# Side-chain swaps in a minibinder against a universal stress protein

The site on this universal stress protein poses a mixed chemical problem. An exposed strand edge offers backbone hydrogen bonds, while the surface beside it combines hydrophobic side chains with charged ones. A binder has to accommodate both in a single pose.

Target sequence: MFKHLLVPTDGSALSKAAIQLAVKLAAESGAKVTGLHVIPEFRVLAYGTEMIADNEDRVIQAARHHADDYLAVITKAAAQAGVECNTIATNRAHPYDAIINVADEQECDLIVMASHGRSGMRALLLGSETQKVLTHSQIPVLVVRQPA

Starting 63-residue minibinder: HIVLEAFLIYGGFTLKVEFDDEGNVYLYVLDKDGKIYKETYLKNADKLSKKLEEFIEEYKKRN

Predicted complex (target, then binder):
Amino acid sequence: MFKHLLVPTDGSALSKAAIQLAVKLAAESGAKVTGLHVIPEFRVLAYGTEMIADNEDRVIQAARHHADDYLAVITKAAAQAGVECNTIATNRAHPYDAIINVADEQECDLIVMASHGRSGMRALLLGSETQKVLTHSQIPVLVVRQPA
Amino acid sequence: HIVLEAFLIYGGFTLKVEFDDEGNVYLYVLDKDGKIYKETYLKNADKLSKKLEEFIEEYKKRN
């Protein structure tokens, strides 16, 4: 019986489909869900340090607002379904690594995620981060895809 | 008419899940070569989580 599902989301339509599926499964099994958004690390160029640092703060604040919006999708879906929900926004260089570590730390027993992210509309079946999650995961992964 | 697909991947084995536009769910167990060797059907997607759990438990027992 599933107890805790991890649902990475990046605001894409496919990640929203993954959210809906995960919440449905959690409602059926009495599991809780954790929504995860990985905020990319911002590397600061040493060019014009005071101006760059100020712009970095604006970029980080914008990324945090986007993270809140993306995570609100699962919060709303879970509330409507009576599913216990937690959300995490974390800053990591590699999204797959954050996904694997959060799944372990939160003791998740299933990862439900999109086959590709926001820019993965090409012929590729799996995005590079999804492939890395599949390679490194010690728990089952449910990958959601648009039909060909 | 399939509107969404999902793949449950565990231990080198795959369960393919197809959702049609009428709410029906089709389940296919795939071997390592991607060949279908078991099919199941769910009306209205009820108890899909139970089917996923059964798949996982079967492979845990084998490994």

The starting design pairs its first strand with target V141 to R145 and lays its helix against target F2, L25 and E28. All structures are computed, and each effect on binding is a judgment from a model of the interface, not a measurement. Each variant is compared with the parent sequence, the best design so far.

## F7Y

Binder F7, in the first strand, makes backbone hydrogen bonds with target V143 and packs against target R145. Tyrosine is predicted to be neutral. It keeps both interactions, and its hydroxyl finds no partner on the target. The parent sequence stays.

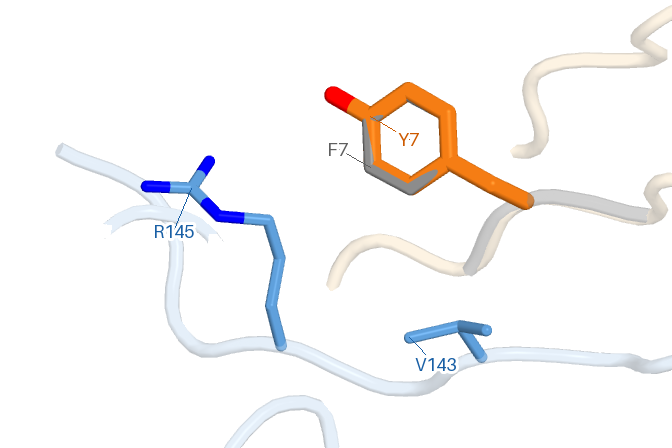
F7Y beside target V143 and R145, with the old side chain gray, the new one orange and target residues blue. Only one of the repeated predictions is pictured each time, with dashes for its possible hydrogen bonds; the discussion ignores those that don't recur across predictions.

## I2A

In the binder's N-terminal loop, I2 rests on target P147. The swap is predicted to be deleterious and is dropped. Alanine still reaches P147, though probably with less hydrophobic surface, and binder Y10 loses target I139.

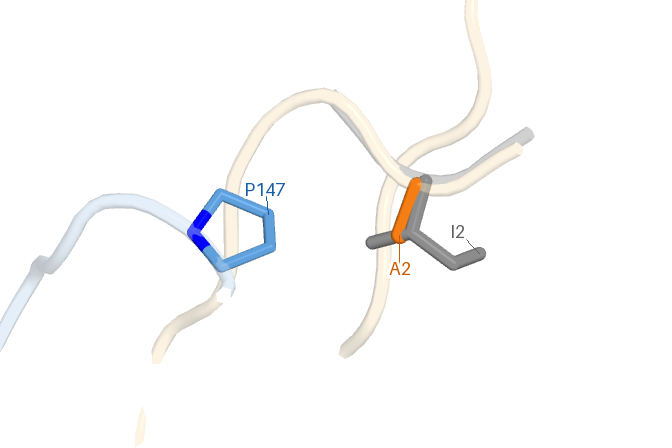
I2A near target P147.

## F7K+I9V

Both binder residues pair with the target strand, F7 packing on R145 and I9 on L134. Together the swaps are predicted to be neutral and are not kept. Backbone pairing survives, and valine still touches L134. Lysine puts a like charge near target R145 with no evident net cost.

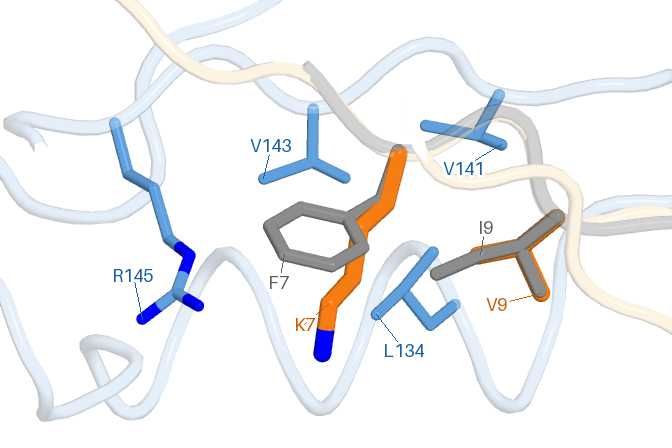
F7K+I9V with target L134, V141, V143 and R145.

## I9Y+K47H

Binder I9 covers target L134 and pairs with target V141, while loop residue K47 only grazes target E28. The prediction is again neutral, leaving the parent sequence unchanged. Tyrosine adds packing on target V143, histidine stays peripheral, and binder S49 and E53 gain hydrogen bonds to target S29. Position 9 seems to have room for a ring.

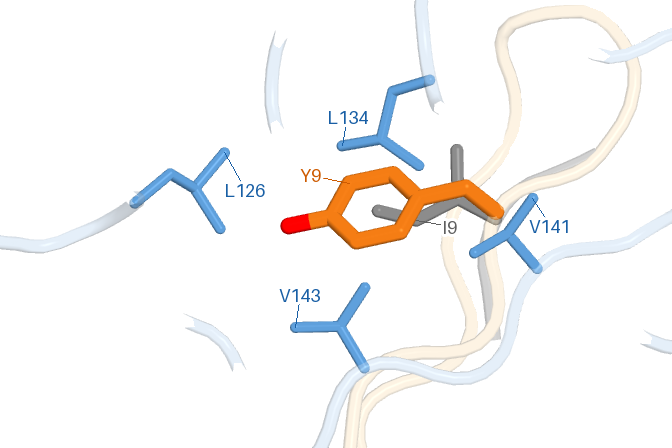
I9Y among target L126, L134, V141 and V143.

## L48M

L48, in the binder helix, packs on target L25 and hydrogen-bonds to target E28 through its backbone. Methionine is predicted to be deleterious, so leucine stays. The new side chain also reaches target L21, and binder L8 gains target P140, but binder Y10 loses target I139. Branched, less flexible leucine may seat the helix better.

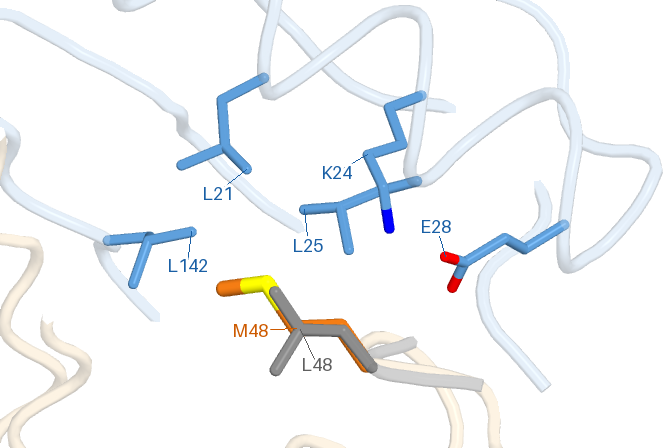
L48M with target L21, K24, L25, E28 and L142.

## E5D+A6L

Binder E5 pairs its backbone with target R145, forms a salt bridge with it and touches target P147. Its strand neighbor A6 packs on target L142. This variant is predicted to be strongly deleterious and is discarded. No reliable pose emerges. Aspartate is a poor strand former and leucine may crowd the interface, but the two effects cannot be separated here.

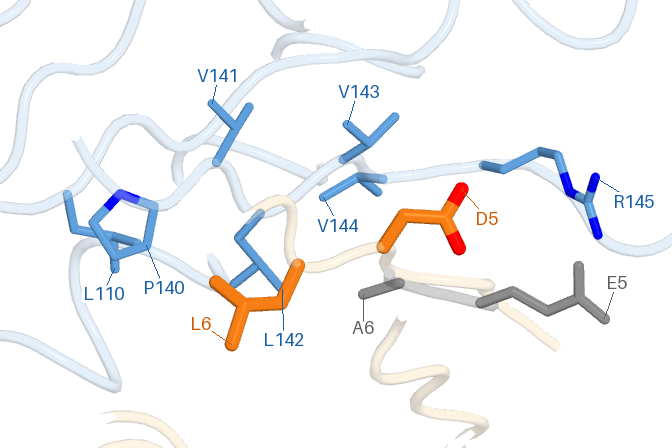
E5D+A6L laid onto the parent pose, beside target L110 and P140 to R145.

## I9P

Binder I9 contributes both packing on target L134 and backbone pairing with target V141. Proline is predicted to be severely deleterious and is not adopted. The model cannot place the binder with confidence. Proline lacks an amide hydrogen and restricts the backbone, so it probably disrupts the pairing that valine and tyrosine preserve.

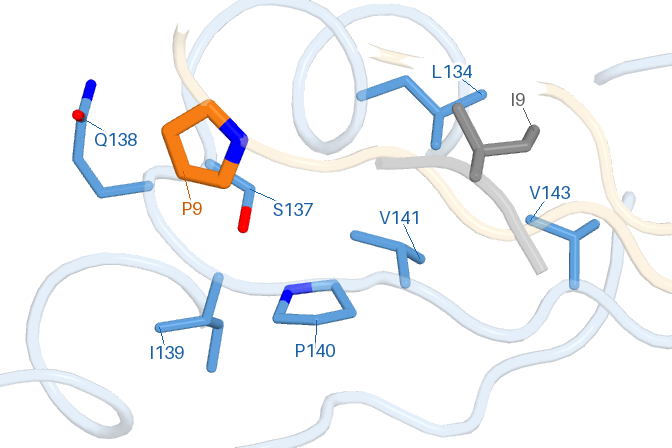
I9P overlaid on the parent pose, near target L134, P140, V141 and V143.

## F7L+F19T

Binder F7 lies against target R145, and F19, in the binder's second strand, contacts target L21. The pair is predicted to be deleterious and is set aside. Leucine retains the contacts of F7, whereas threonine makes no stable target contact. Binder L4 also loses target V144, and the loop's hydrogen bonding shifts from target K24 to E28. Lost cover on L21 is a plausible cause, though F19T is not tested alone.

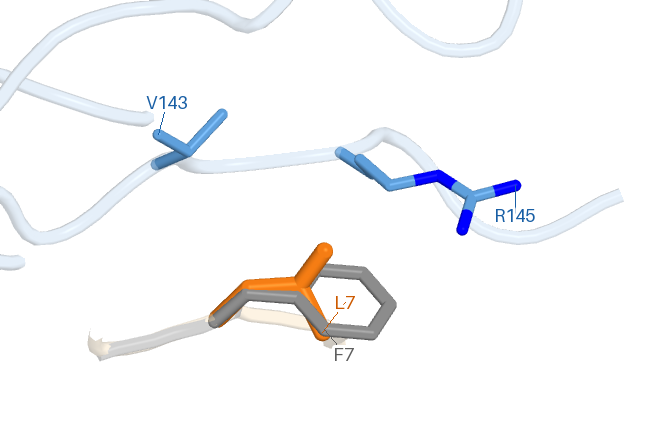
F7L beside target V143 and R145.

## A6Y+Y10T

In the binder's first strand, A6 touches target L142 and Y10 covers target I139 and P140. A strongly deleterious effect is predicted, and the parent sequence stands. The complex has no dependable pose. Added bulk at position 6, a lost ring at position 10, or both could be responsible.

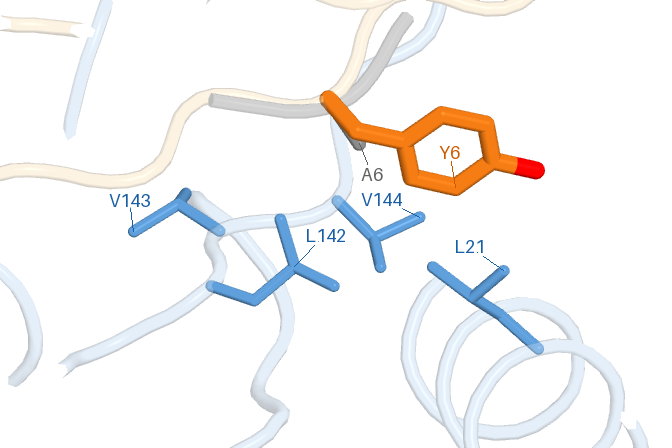
A6Y with target L21, L142, V143 and V144.

## K47G

Binder K47 makes only glancing contact with target E28. Glycine is predicted to be neutral and is not carried forward. Its backbone hydrogen-bonds to E28, binder A45 trades its hydrogen bond to target K24 for packing, and binder D46 approaches the like-charged E28. The lysine side chain appears dispensable.

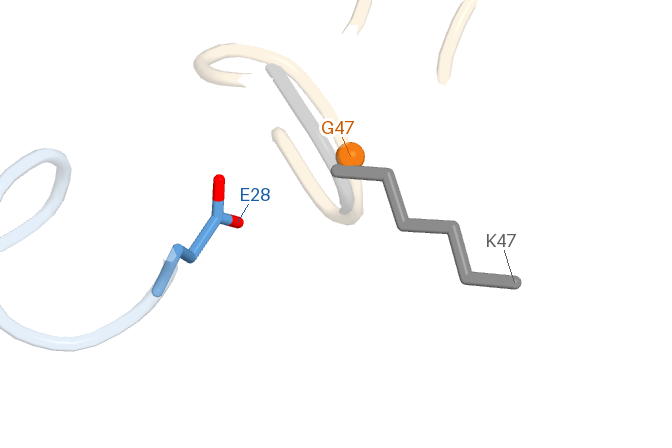
K47G next to target E28.

## E53I

From the binder helix, E53 packs on target M1 and F2 and hydrogen-bonds to the F2 backbone. This swap is predicted to be neutral, so glutamate remains. Isoleucine keeps the packing without the hydrogen bond, while binder S49 shifts from target L25 toward F2 and S29. The carboxylate seems inessential.

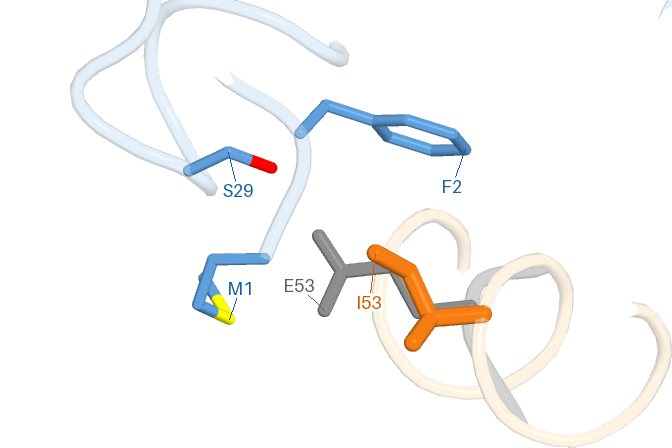
E53I with target M1, F2 and S29.

## E5I

Binder E5 combines backbone pairing and a salt bridge to target R145 with packing on target P147. Isoleucine is predicted to be beneficial, and this variant becomes the parent sequence. The salt bridge goes, but the pairing and P147 contact persist. A β-branched hydrophobe favors strand geometry and suits the proline ring, which may outweigh an exposed ion pair. Elsewhere, binder L52 and I56 lose target F2, and binder K47 gains a backbone hydrogen bond to target E28 as S49 loses a hydrogen bond there.

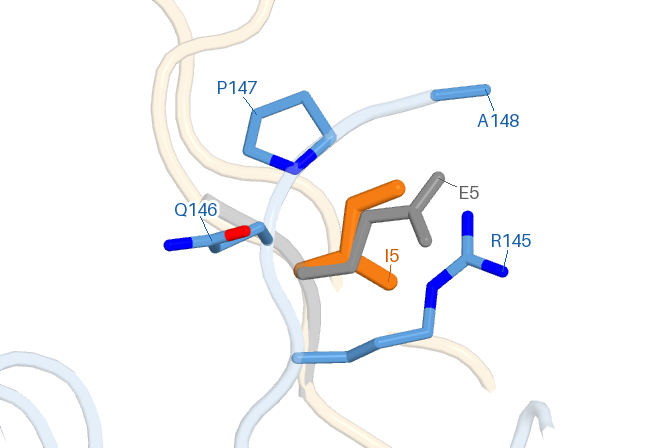
E5I alongside target R145, Q146, P147 and A148.

## L52M

Binder helix residue L52 now packs only on target L25. Methionine is predicted to be neutral and is not retained. It reaches target F2 as well, but binder I2 loses target P147, so gain and loss may cancel.

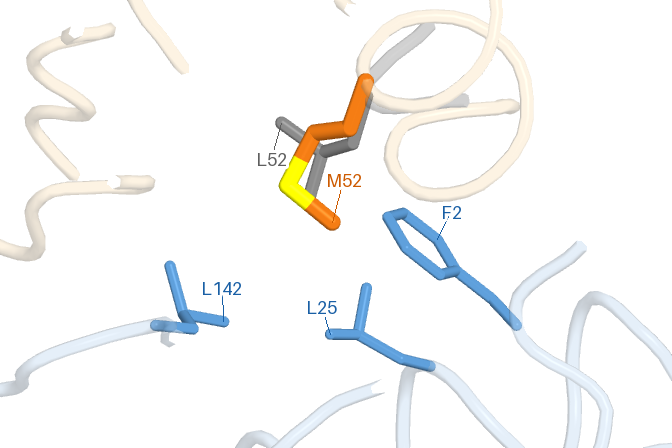
L52M near target F2, L25 and L142.

## F7Y on the E5I background

In this parent sequence, the only steady contact of binder F7 is backbone pairing with target V143. Here tyrosine is predicted to be deleterious, and phenylalanine stays. Y7 packs on target R145, and the helix contacts with target F2 and E28 revert toward the starting pattern. These contacts do not explain the penalty, but the earlier neutral result shows that background matters.

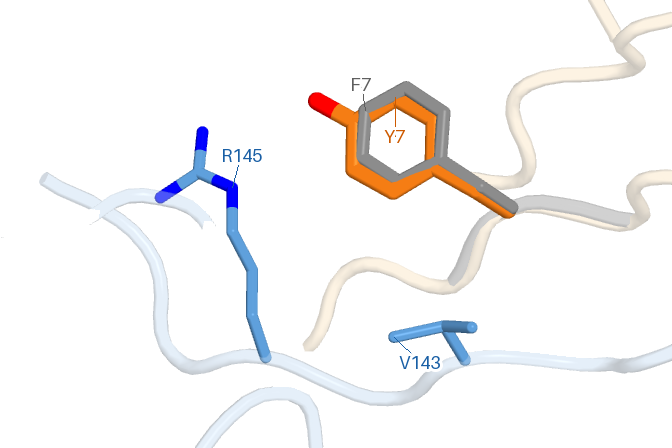
F7Y with target V143 and R145.

## A6L+K47A

Binder A6 now sits against target L142 and V144, and the K47 backbone hydrogen-bonds to target E28. The combination is predicted to be highly deleterious and is rejected. No credible pose forms. Since position 47 accepts histidine and glycine in earlier variants, leucine at position 6 is the likelier cause.

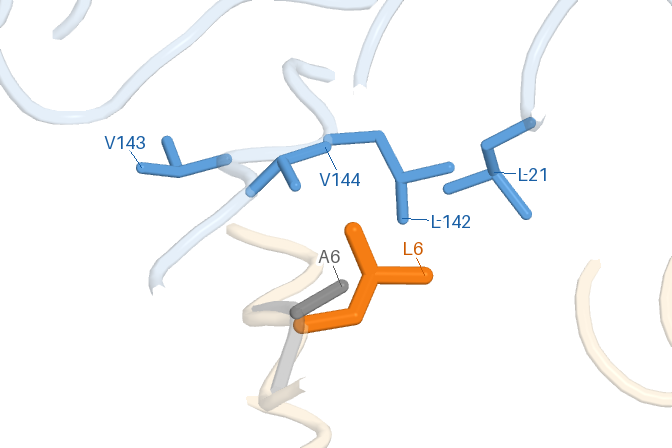
A6L among target L21, L142, V143 and V144.

## I2W+E53A

Binder I2 packs on target P147, while binder E53 packs on target M1 and F2 and hydrogen-bonds to their backbones. The pair is predicted to be beneficial, and both swaps enter the parent sequence. Tryptophan only brushes P147, alanine keeps the packing on M1 and F2, and binder K50 replaces K47 in backbone bonding to target E28. A smaller residue at 53 may let the helix settle, but neither swap can be credited individually.

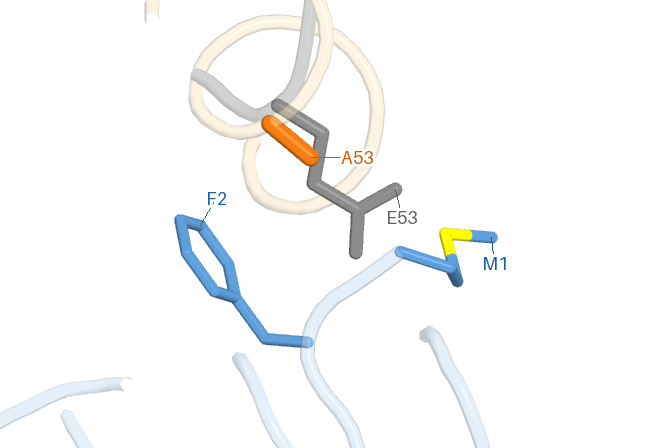
E53A against target M1 and F2.

## Y10M

Binder Y10 spans target I139 and P140 at the end of the paired strand. Methionine is predicted to be deleterious and is left out. It touches only P140, and binder K50 loses its hydrogen bond to target E28. A broad ring probably covers this patch better than a flexible chain.

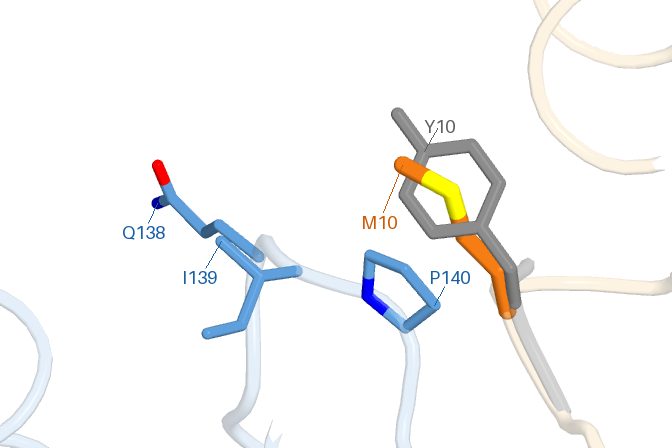
Y10M beside target Q138, I139 and P140.

## A6I

The methyl group of binder A6 lies against target L142 and V144. On its own, isoleucine is predicted to be strongly deleterious, so alanine stays. The binder has no trustworthy pose. All the larger residues tried here share this outcome, suggesting that bulk keeps the strands from meeting.

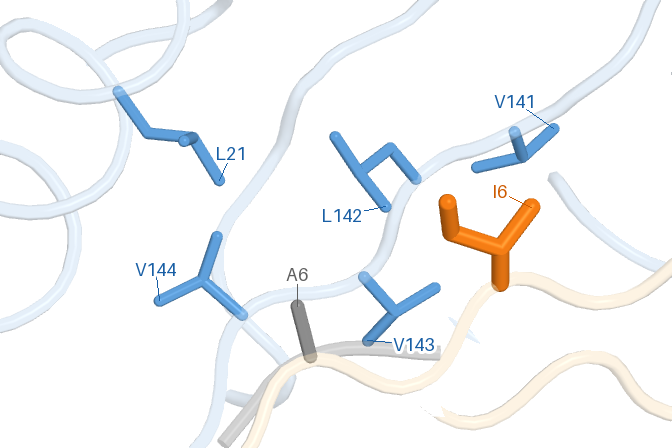
A6I placed on the parent pose, near target L21 and V141 to V144.

## What this target wants from a binder

The best design carries I2W+E5I+E53A. It is predicted to bind much better than the starting design, with a confidently modelled interface.

Final sequence: HWVLIAFLIYGGFTLKVEFDDEGNVYLYVLDKDGKIYKETYLKNADKLSKKLAEFIEEYKKRN

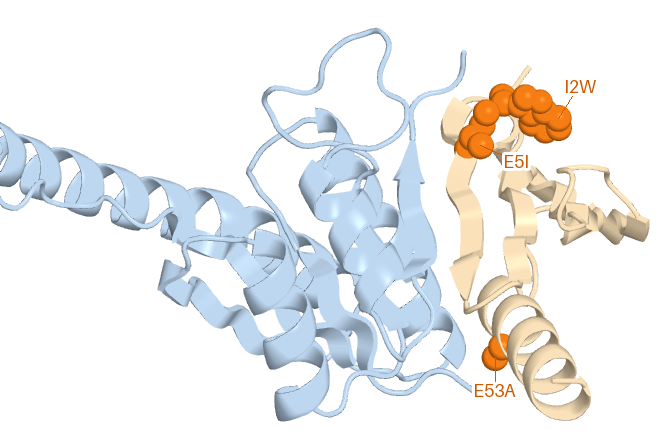
The final complex, with the target pale blue, the binder pale orange and side chains that differ from the start as orange spheres.

The predictions favor a binder strand whose positions 5, 7 and 9 pair with the backbone of target R145, V143 and V141. They favor isoleucine over glutamate at 5, small alanine at 6 against target L142 and V144, and tyrosine at 10 over target I139 and P140. Phenylalanine is the safest choice at 7, while position 9 appears to accept hydrophobes of different sizes.

Beside the strand, the modelled interface rests on binder F19 against target L21, L48 and L52 against target L25, and helix backbone hydrogen bonds to target E28. Leucine is preferred to methionine at 48. Positions 47 and 53 need no charge, and tryptophan at 2 is supported only together with alanine at 53.

The predictions argue most strongly against bulk at position 6 and proline at position 9, and more moderately against alanine at 2 or giving up the aromatic ring at 10.